The binder covers a mostly helical patch on a tetratricopeptide repeat-containing protein from Enterobacterales, where exposed nonpolar side chains lie beside an asparagine and an aspartate. It is a 118-residue nanobody, numbered sequentially along its chain rather than by an antibody convention.

Target sequence: MKKKIDTLREYAMNEDWHTAIKLAASFPRLGNEKIAITRAKEALVRPDFQIQLGRNPDLLLAEGIKALRNKYSF

Starting nanobody: QVQLVETGGGLVQAGGSLRLSCATSGFDLSTSSSGWYRQAPGKERELVASIWIFFPNYYADSVKGRFTISRDNAKNTISLEMNSLKPDDTAVYYCNIQDPEDDGARNWGQGTQVTVSS

Here is the predicted structure of the unmutated complex.
Amino acid sequence: MKKKIDTLREYAMNEDWHTAIKLAASFPRLGNEKIAITRAKEALVRPDFQIQLGRNPDLLLAEGIKALRNKYSF
Amino acid sequence: QVQLVETGGGLVQAGGSLRLSCATSGFDLSTSSSGWYRQAPGKERELVASIWIFFPNYYADSVKGRFTISRDNAKNTISLEMNSLKPDDTAVYYCNIQDPEDDGARNWGQGTQVTVSS
């Protein structure tokens, strides 16, 4: 049975950032990276909503990926 | 320096079609988010359609099924095909590019007038 962090690392190693963000957003203790990771997940799930608010979902995703790399040293 | 030039506007009868083009220079469209906005007299500029790097194309509800946004990276061109035009589509149309490498800074063209007569 794999630990969730090992599964996350496999997604990151394969550059599957969409799946990595969705998995990481379910973690209970995201610390300082919580806002960026959560917003990136929200952009993946409801991109039209973010666009209607005048936000850039590509940028939200990029910031969440950056936060993931920072938190877990990918 | 980024430059954006809209063309293809004009006067058209209701039910007609127009194709707008946005010639771009100074960046790679494959790494930029882009869109078309419009502004009618006395109204705020509104998003009509947009192309994203990682997300599906977006269309405002008022134009869904009638307008198609597209991008040609080799020609550095963003296009808006407008069909079944209505008088309410009358506006100045602007293309816009957001560059993720420049903090999402918006870049605007001068606009092209579209007038739809009844």

All structures and effects on binding described here are computed, with none measured in a laboratory.

At the start, the nanobody's CDR2 loop supplies most of the contacts through W52, I53, F54, F55 and Y58. Its S33 in CDR1 hydrogen-bonds to target D58, and its Q98 in CDR3 to target N56. Every edit is to the nanobody, and each variant is compared with the reference, meaning the best design so far.

## Variant 1: F54W

F54W ranks about level with the reference, which remains the starting design. In CDR2, F54 packs against target D58 and L61 and hydrogen-bonds to D58 through its backbone. Tryptophan keeps these contacts, so the site appears to have room for a larger ring.

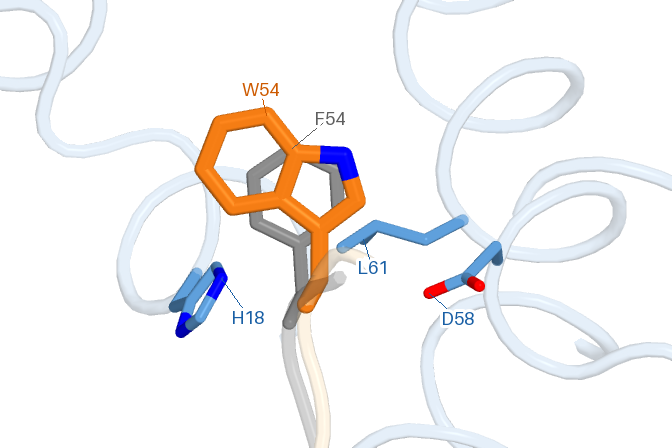
F54W beside target H18, D58 and L61, with the old side chain gray, the new one orange and target residues blue. Dashes in these pictures mark polar contacts in a single prediction; the text goes by what most predictions agree on, which may be fewer bonds.

## Variant 2: I53P

I53P ranks far worse. The original isoleucine rests against target D58 and makes a backbone hydrogen bond to it, while the variant cannot be placed reliably on the target. Proline has no amide hydrogen to donate and restricts the backbone, so it probably breaks that bond or distorts CDR2.

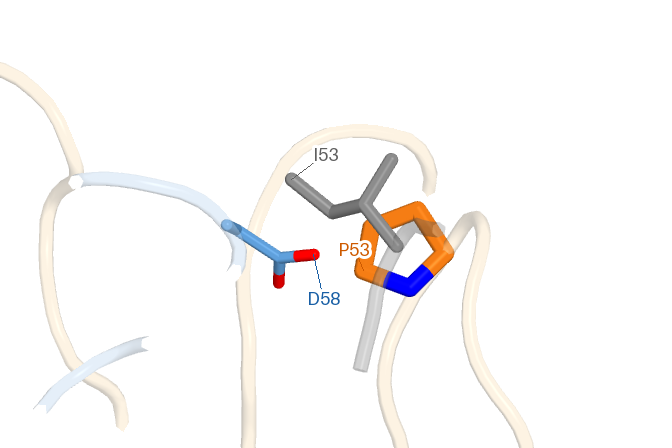
I53P near target D58, with the variant laid onto the earlier pose.

## Variant 3: I53M/D103E

I53M/D103E leaves the ranking essentially unchanged and is not kept. Methionine preserves both the packing and the backbone bond to target D58, suggesting that position 53 depends more on its main chain than on side-chain shape. In CDR3, D103 only grazes target L59. The longer glutamate packs against it but comes close to target E63, where repulsion may offset the added contact.

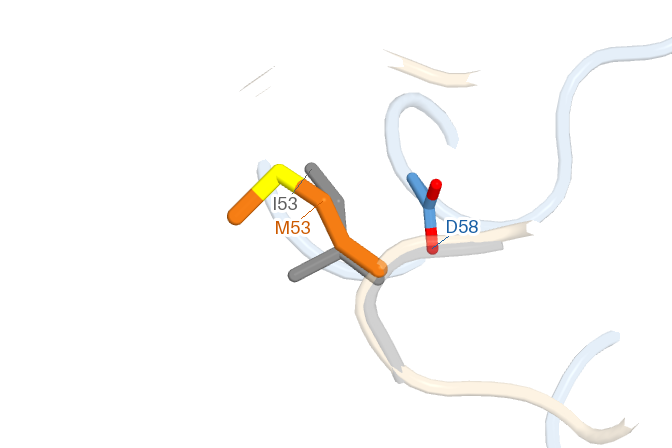
I53M beside target D58.

## Variant 4: Y58K

Y58K is strongly disfavored by the calculation. The nanobody's Y58 lies against target D48, I51 and Q52, and with lysine there the predicted pose becomes unreliable. A positive charge could in principle pair with D48, but a thin, flexible chain is probably a poor substitute for the ring's broad surface.

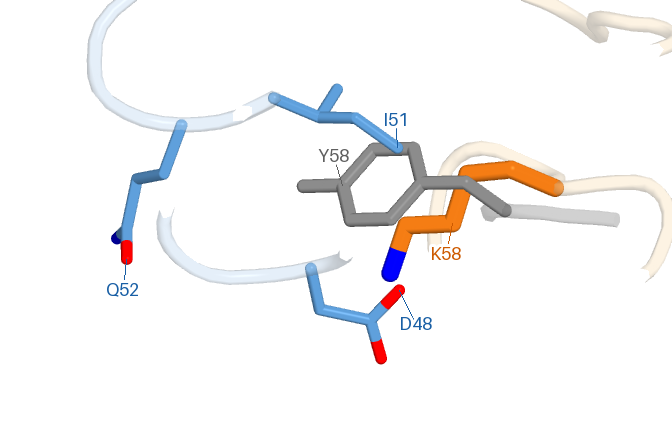
Y58K with target D48, I51 and Q52.

## Variant 5: F55G

F55G is expected to reduce affinity sharply. The F55 ring of CDR2 sits among target A43, L44, P47, P57, D58 and L61, a largely hydrophobic set of neighbors. Glycine yields no dependable complex, most likely because it leaves that surface uncovered and loosens the loop.

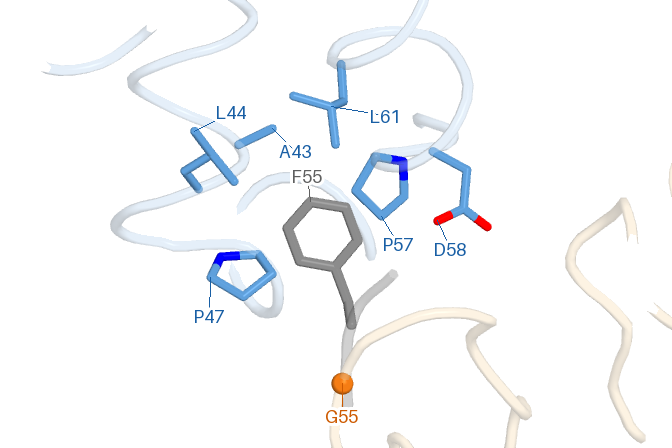
F55G, laid onto the earlier pose, among target A43, L44, P47, P57, D58 and L61.

## Variant 6: F54W/D103G

F54W/D103G ranks better and becomes the reference. W54 retains the contacts with target D58 and L61 and now reaches H18. G103 skims target L59 much as the aspartate did, while the nanobody's P100 gains packing against target D58.

F54W alone made no difference, which points to D103G or to the combination, though D103G is never tested alone. Removing a negative charge near target E63 may help, as may letting CDR3 settle differently.

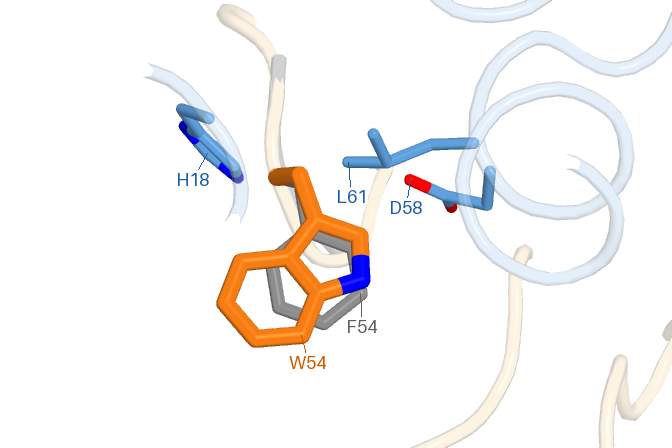
F54W with target H18, D58 and L61.

## Variant 7: G104E

G104E is neither favored nor disfavored, so the reference stands. G104 in CDR3 brushes target L59, and glutamate finds no stable partner. The nanobody also loses the S33 hydrogen bond and Q98 packing at target N56, along with W54's contact with target H18. These contacts seem individually dispensable.

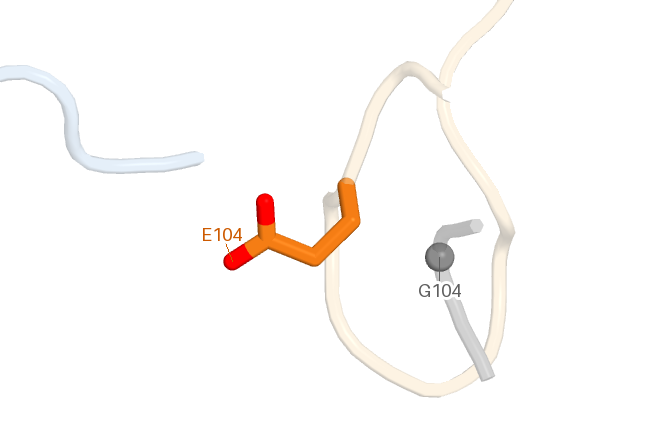
G104E, with the old binder laid onto the new pose and no target residue close enough to draw.

## Variant 8: S33G

With S33G the ranking holds steady, and the edit is not carried forward. In the reference, S33 hydrogen-bonds to target N56 and D58. Glycine bonds to D58 through its backbone, neighboring S32 takes over at N56, and the nanobody's Y58 gains a hydrogen bond to target Q52. This rearrangement may compensate for the missing hydroxyl and for lost packing of W54 against target H18 and D58, and of P100 against D58.

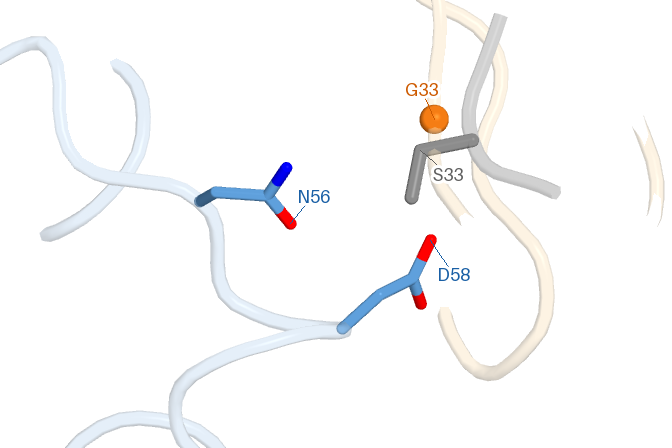
S33G beside target N56 and D58.

## Variant 9: F55Y/G103S

F55Y/G103S is expected to hurt considerably. Tyrosine adds a hydrogen bond to the backbone of target A43, but gives up phenylalanine's packing against L44 and L61. The nanobody's Y58 also loses contact with target D48 and Q52, while S103 stays as marginal to target L59 as glycine was.

A plausible reading is that accommodating the hydroxyl shifts the ring off the leucines and displaces CDR2. Neither edit is tested separately, so serine may share the cost.

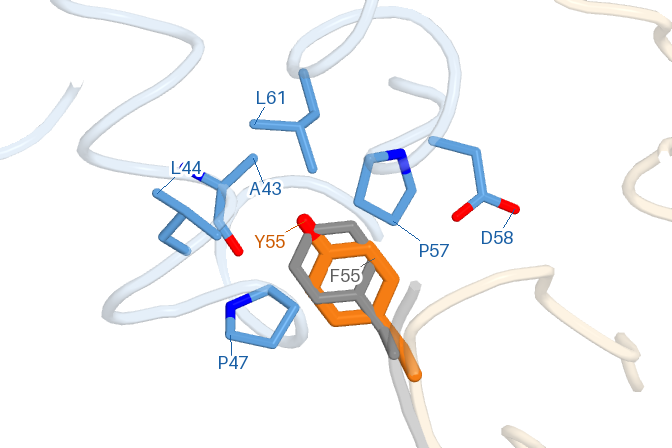
F55Y among target A43, L44, P47, P57, D58 and L61.

## Variant 10: W54L/G104A

The calculation heavily disfavors W54L/G104A. The reference has W54 against target H18, D58 and L61 and G104 at the edge of L59, but the variant has no trustworthy pose. Since position 104 tolerated glutamate, suspicion falls on losing the aromatic ring at 54, although this pair of edits cannot establish that.

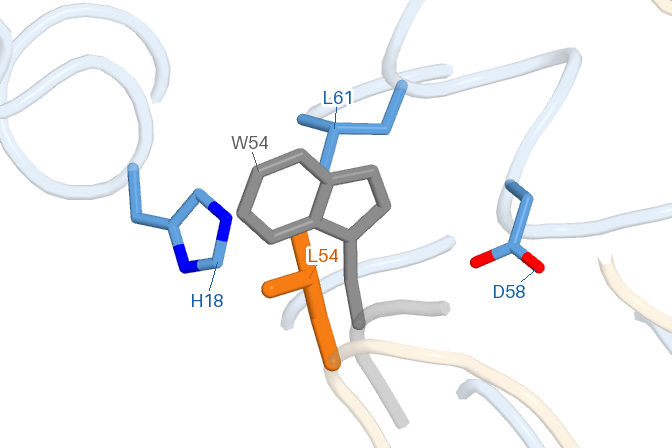
W54L near target H18, D58 and L61, with the variant laid onto the earlier pose.

## Variant 11: I53P/Y58K

I53P/Y58K ranks far below the reference. Each edit was already very costly alone in the starting design, and together they again leave the pose uncertain. Presumably the improved background cannot make up for disturbing both the backbone bond to target D58 and the ring packing on target D48, I51 and Q52.

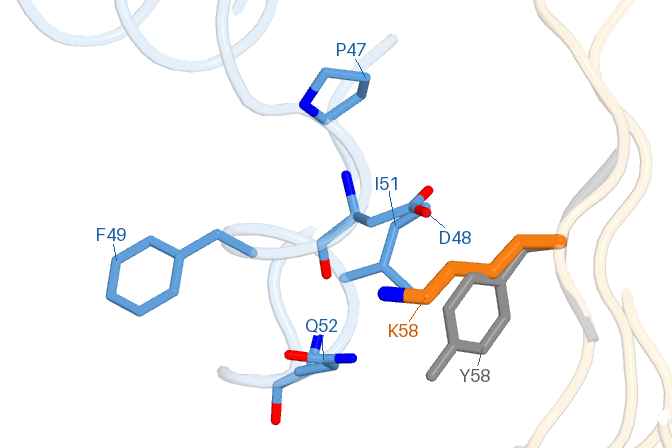
Y58K, laid onto the earlier pose, near target P47, D48, F49, I51 and Q52.

## Variant 12: Y58W/G103F

Y58W/G103F is expected to reduce affinity. Tryptophan keeps tyrosine's contacts with target D48 and I51 but loses Q52. F103 packs against target L59, which glycine hardly reached, while the nanobody's Q98 stops packing against target N56. Either bulky ring could be nudging the binder out of place, and their effects cannot be separated.

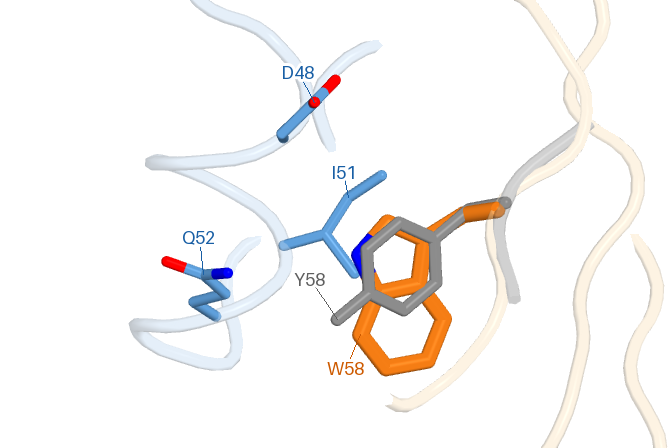
Y58W beside target D48, I51 and Q52.

## Variant 13: W52Y

W52Y is favored by the calculation and joins F54W/D103G in a new reference. In CDR2, W52 packs against target I51, N56, P57 and D58, and tyrosine keeps all but N56. Packing also disappears between W54 and target H18, Q98 and target N56, and P100 and target D58. The contacts therefore do not explain the gain, though the smaller ring may fit with less crowding.

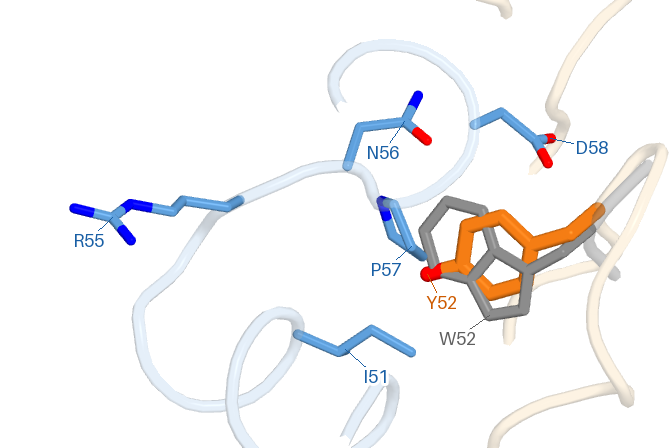
W52Y with target I51, R55, N56, P57 and D58.

## Variant 14: I53Q/F55P

A large loss of affinity is predicted for I53Q/F55P. In the reference, I53 holds target D58 and F55 covers the nonpolar patch around L44 and L61, whereas the variant has no reliable placement. Proline removes the ring whose loss was so costly in F55G, and it constrains the loop too. That could suffice, leaving glutamine's own effect unknown.

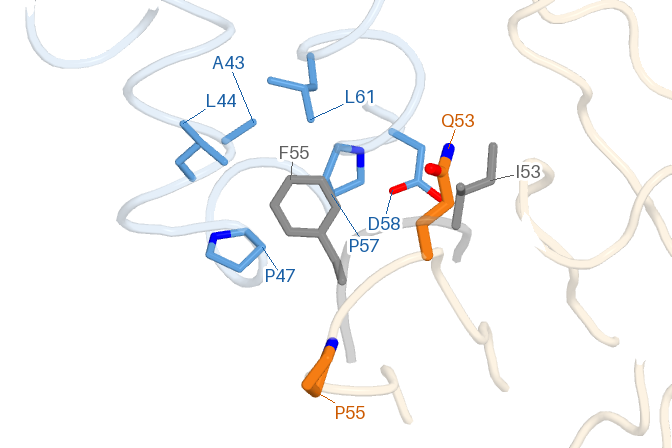
I53Q/F55P with target A43, L44, P47, P57, D58 and L61.

## Variant 15: P100I

P100I is expected neither to help nor to hurt, and is not adopted. P100 in CDR3 packs against target L59. Isoleucine keeps that contact and adds target D58, while the nanobody's Q98 regains packing against target N56. More contact here evidently need not improve the ranking.

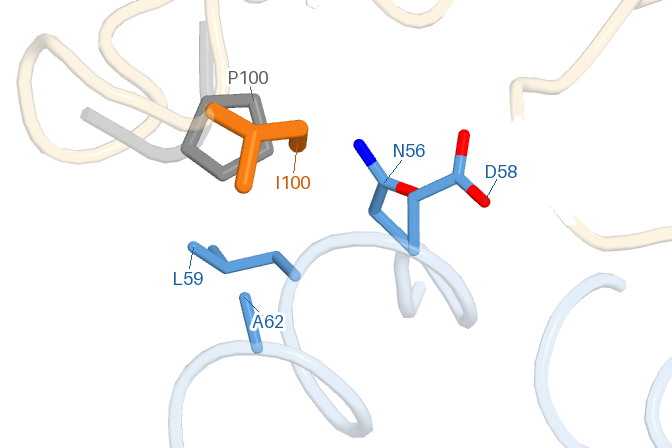
P100I near target N56, D58, L59 and A62.

## Variant 16: S33T/P100I

S33T/P100I ranks alongside the reference without replacing it. Threonine preserves serine's hydrogen bonds to target N56 and D58 and adds packing against N56. I100 again touches target D58 and L59, and Q98 again packs against N56, with no apparent benefit from combining the edits.

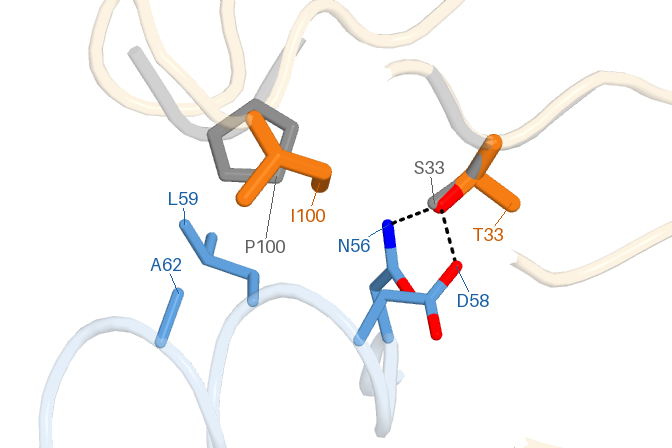
S33T/P100I with target N56, D58, L59 and A62.

## Variant 17: S33T

S33T alone makes no appreciable difference to predicted affinity, and serine stays. Threonine keeps the hydrogen bonds to target N56 and D58 and, carrying an extra methyl group, packs against N56. With S33G, this suggests that position 33 accepts several small residues.

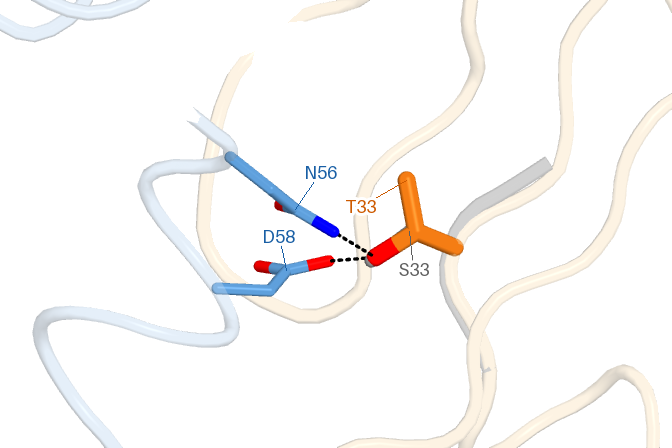
S33T beside target N56 and D58.

## What this target wants

The best design overall is variant 13, carrying W52Y/F54W/D103G. It ranks far better than the start, and its interface is predicted with confidence.

Final nanobody: QVQLVETGGGLVQAGGSLRLSCATSGFDLSTSSSGWYRQAPGKERELVASIYIWFPNYYADSVKGRFTISRDNAKNTISLEMNSLKPDDTAVYYCNIQDPEDGGARNWGQGTQVTVSS

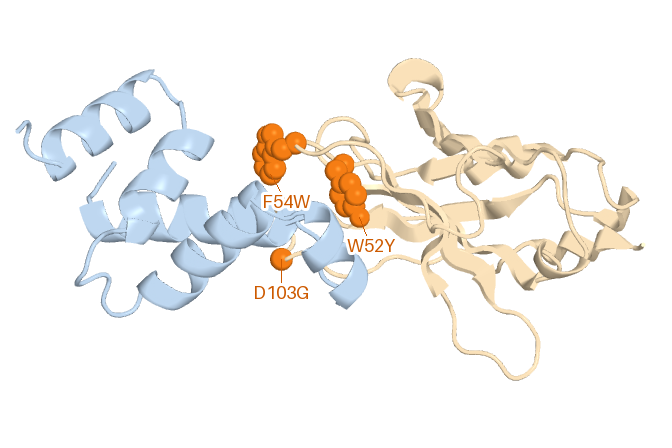
The final complex, with the target pale blue, the nanobody pale orange and side chains that differ from the start as orange spheres.

The predictions favor an aromatic CDR2 arranged around target D58. Phenylalanine is preferred at nanobody position 55, covering target A43, L44, P47, P57 and L61. Position 54 accepts phenylalanine or tryptophan, with the final W54 touching target D58, L61 and A62. Tyrosine beats tryptophan at 52, against target I51 and P57, and is the best-supported choice at 58, against target D48 and I51. Position 53 takes isoleucine or methionine, both preserving the backbone bond to target D58.

Around this core, the calculations accept a small residue at nanobody position 33, proline or isoleucine at 100, and glycine or glutamate at 104. Q98 bonds to target N56 but is never varied, and glycine at 103 is favored in combination with W54.

The clearest edits to avoid are proline at 53, glycine at 55 and lysine at 58. Tyrosine or proline at 55, leucine at 54, and tryptophan at 58 or phenylalanine at 103 are also suspect, though seen only in paired edits. Overall, the predictions reward preserving the fit of the CDR2 rings and backbone more than adding contacts around them.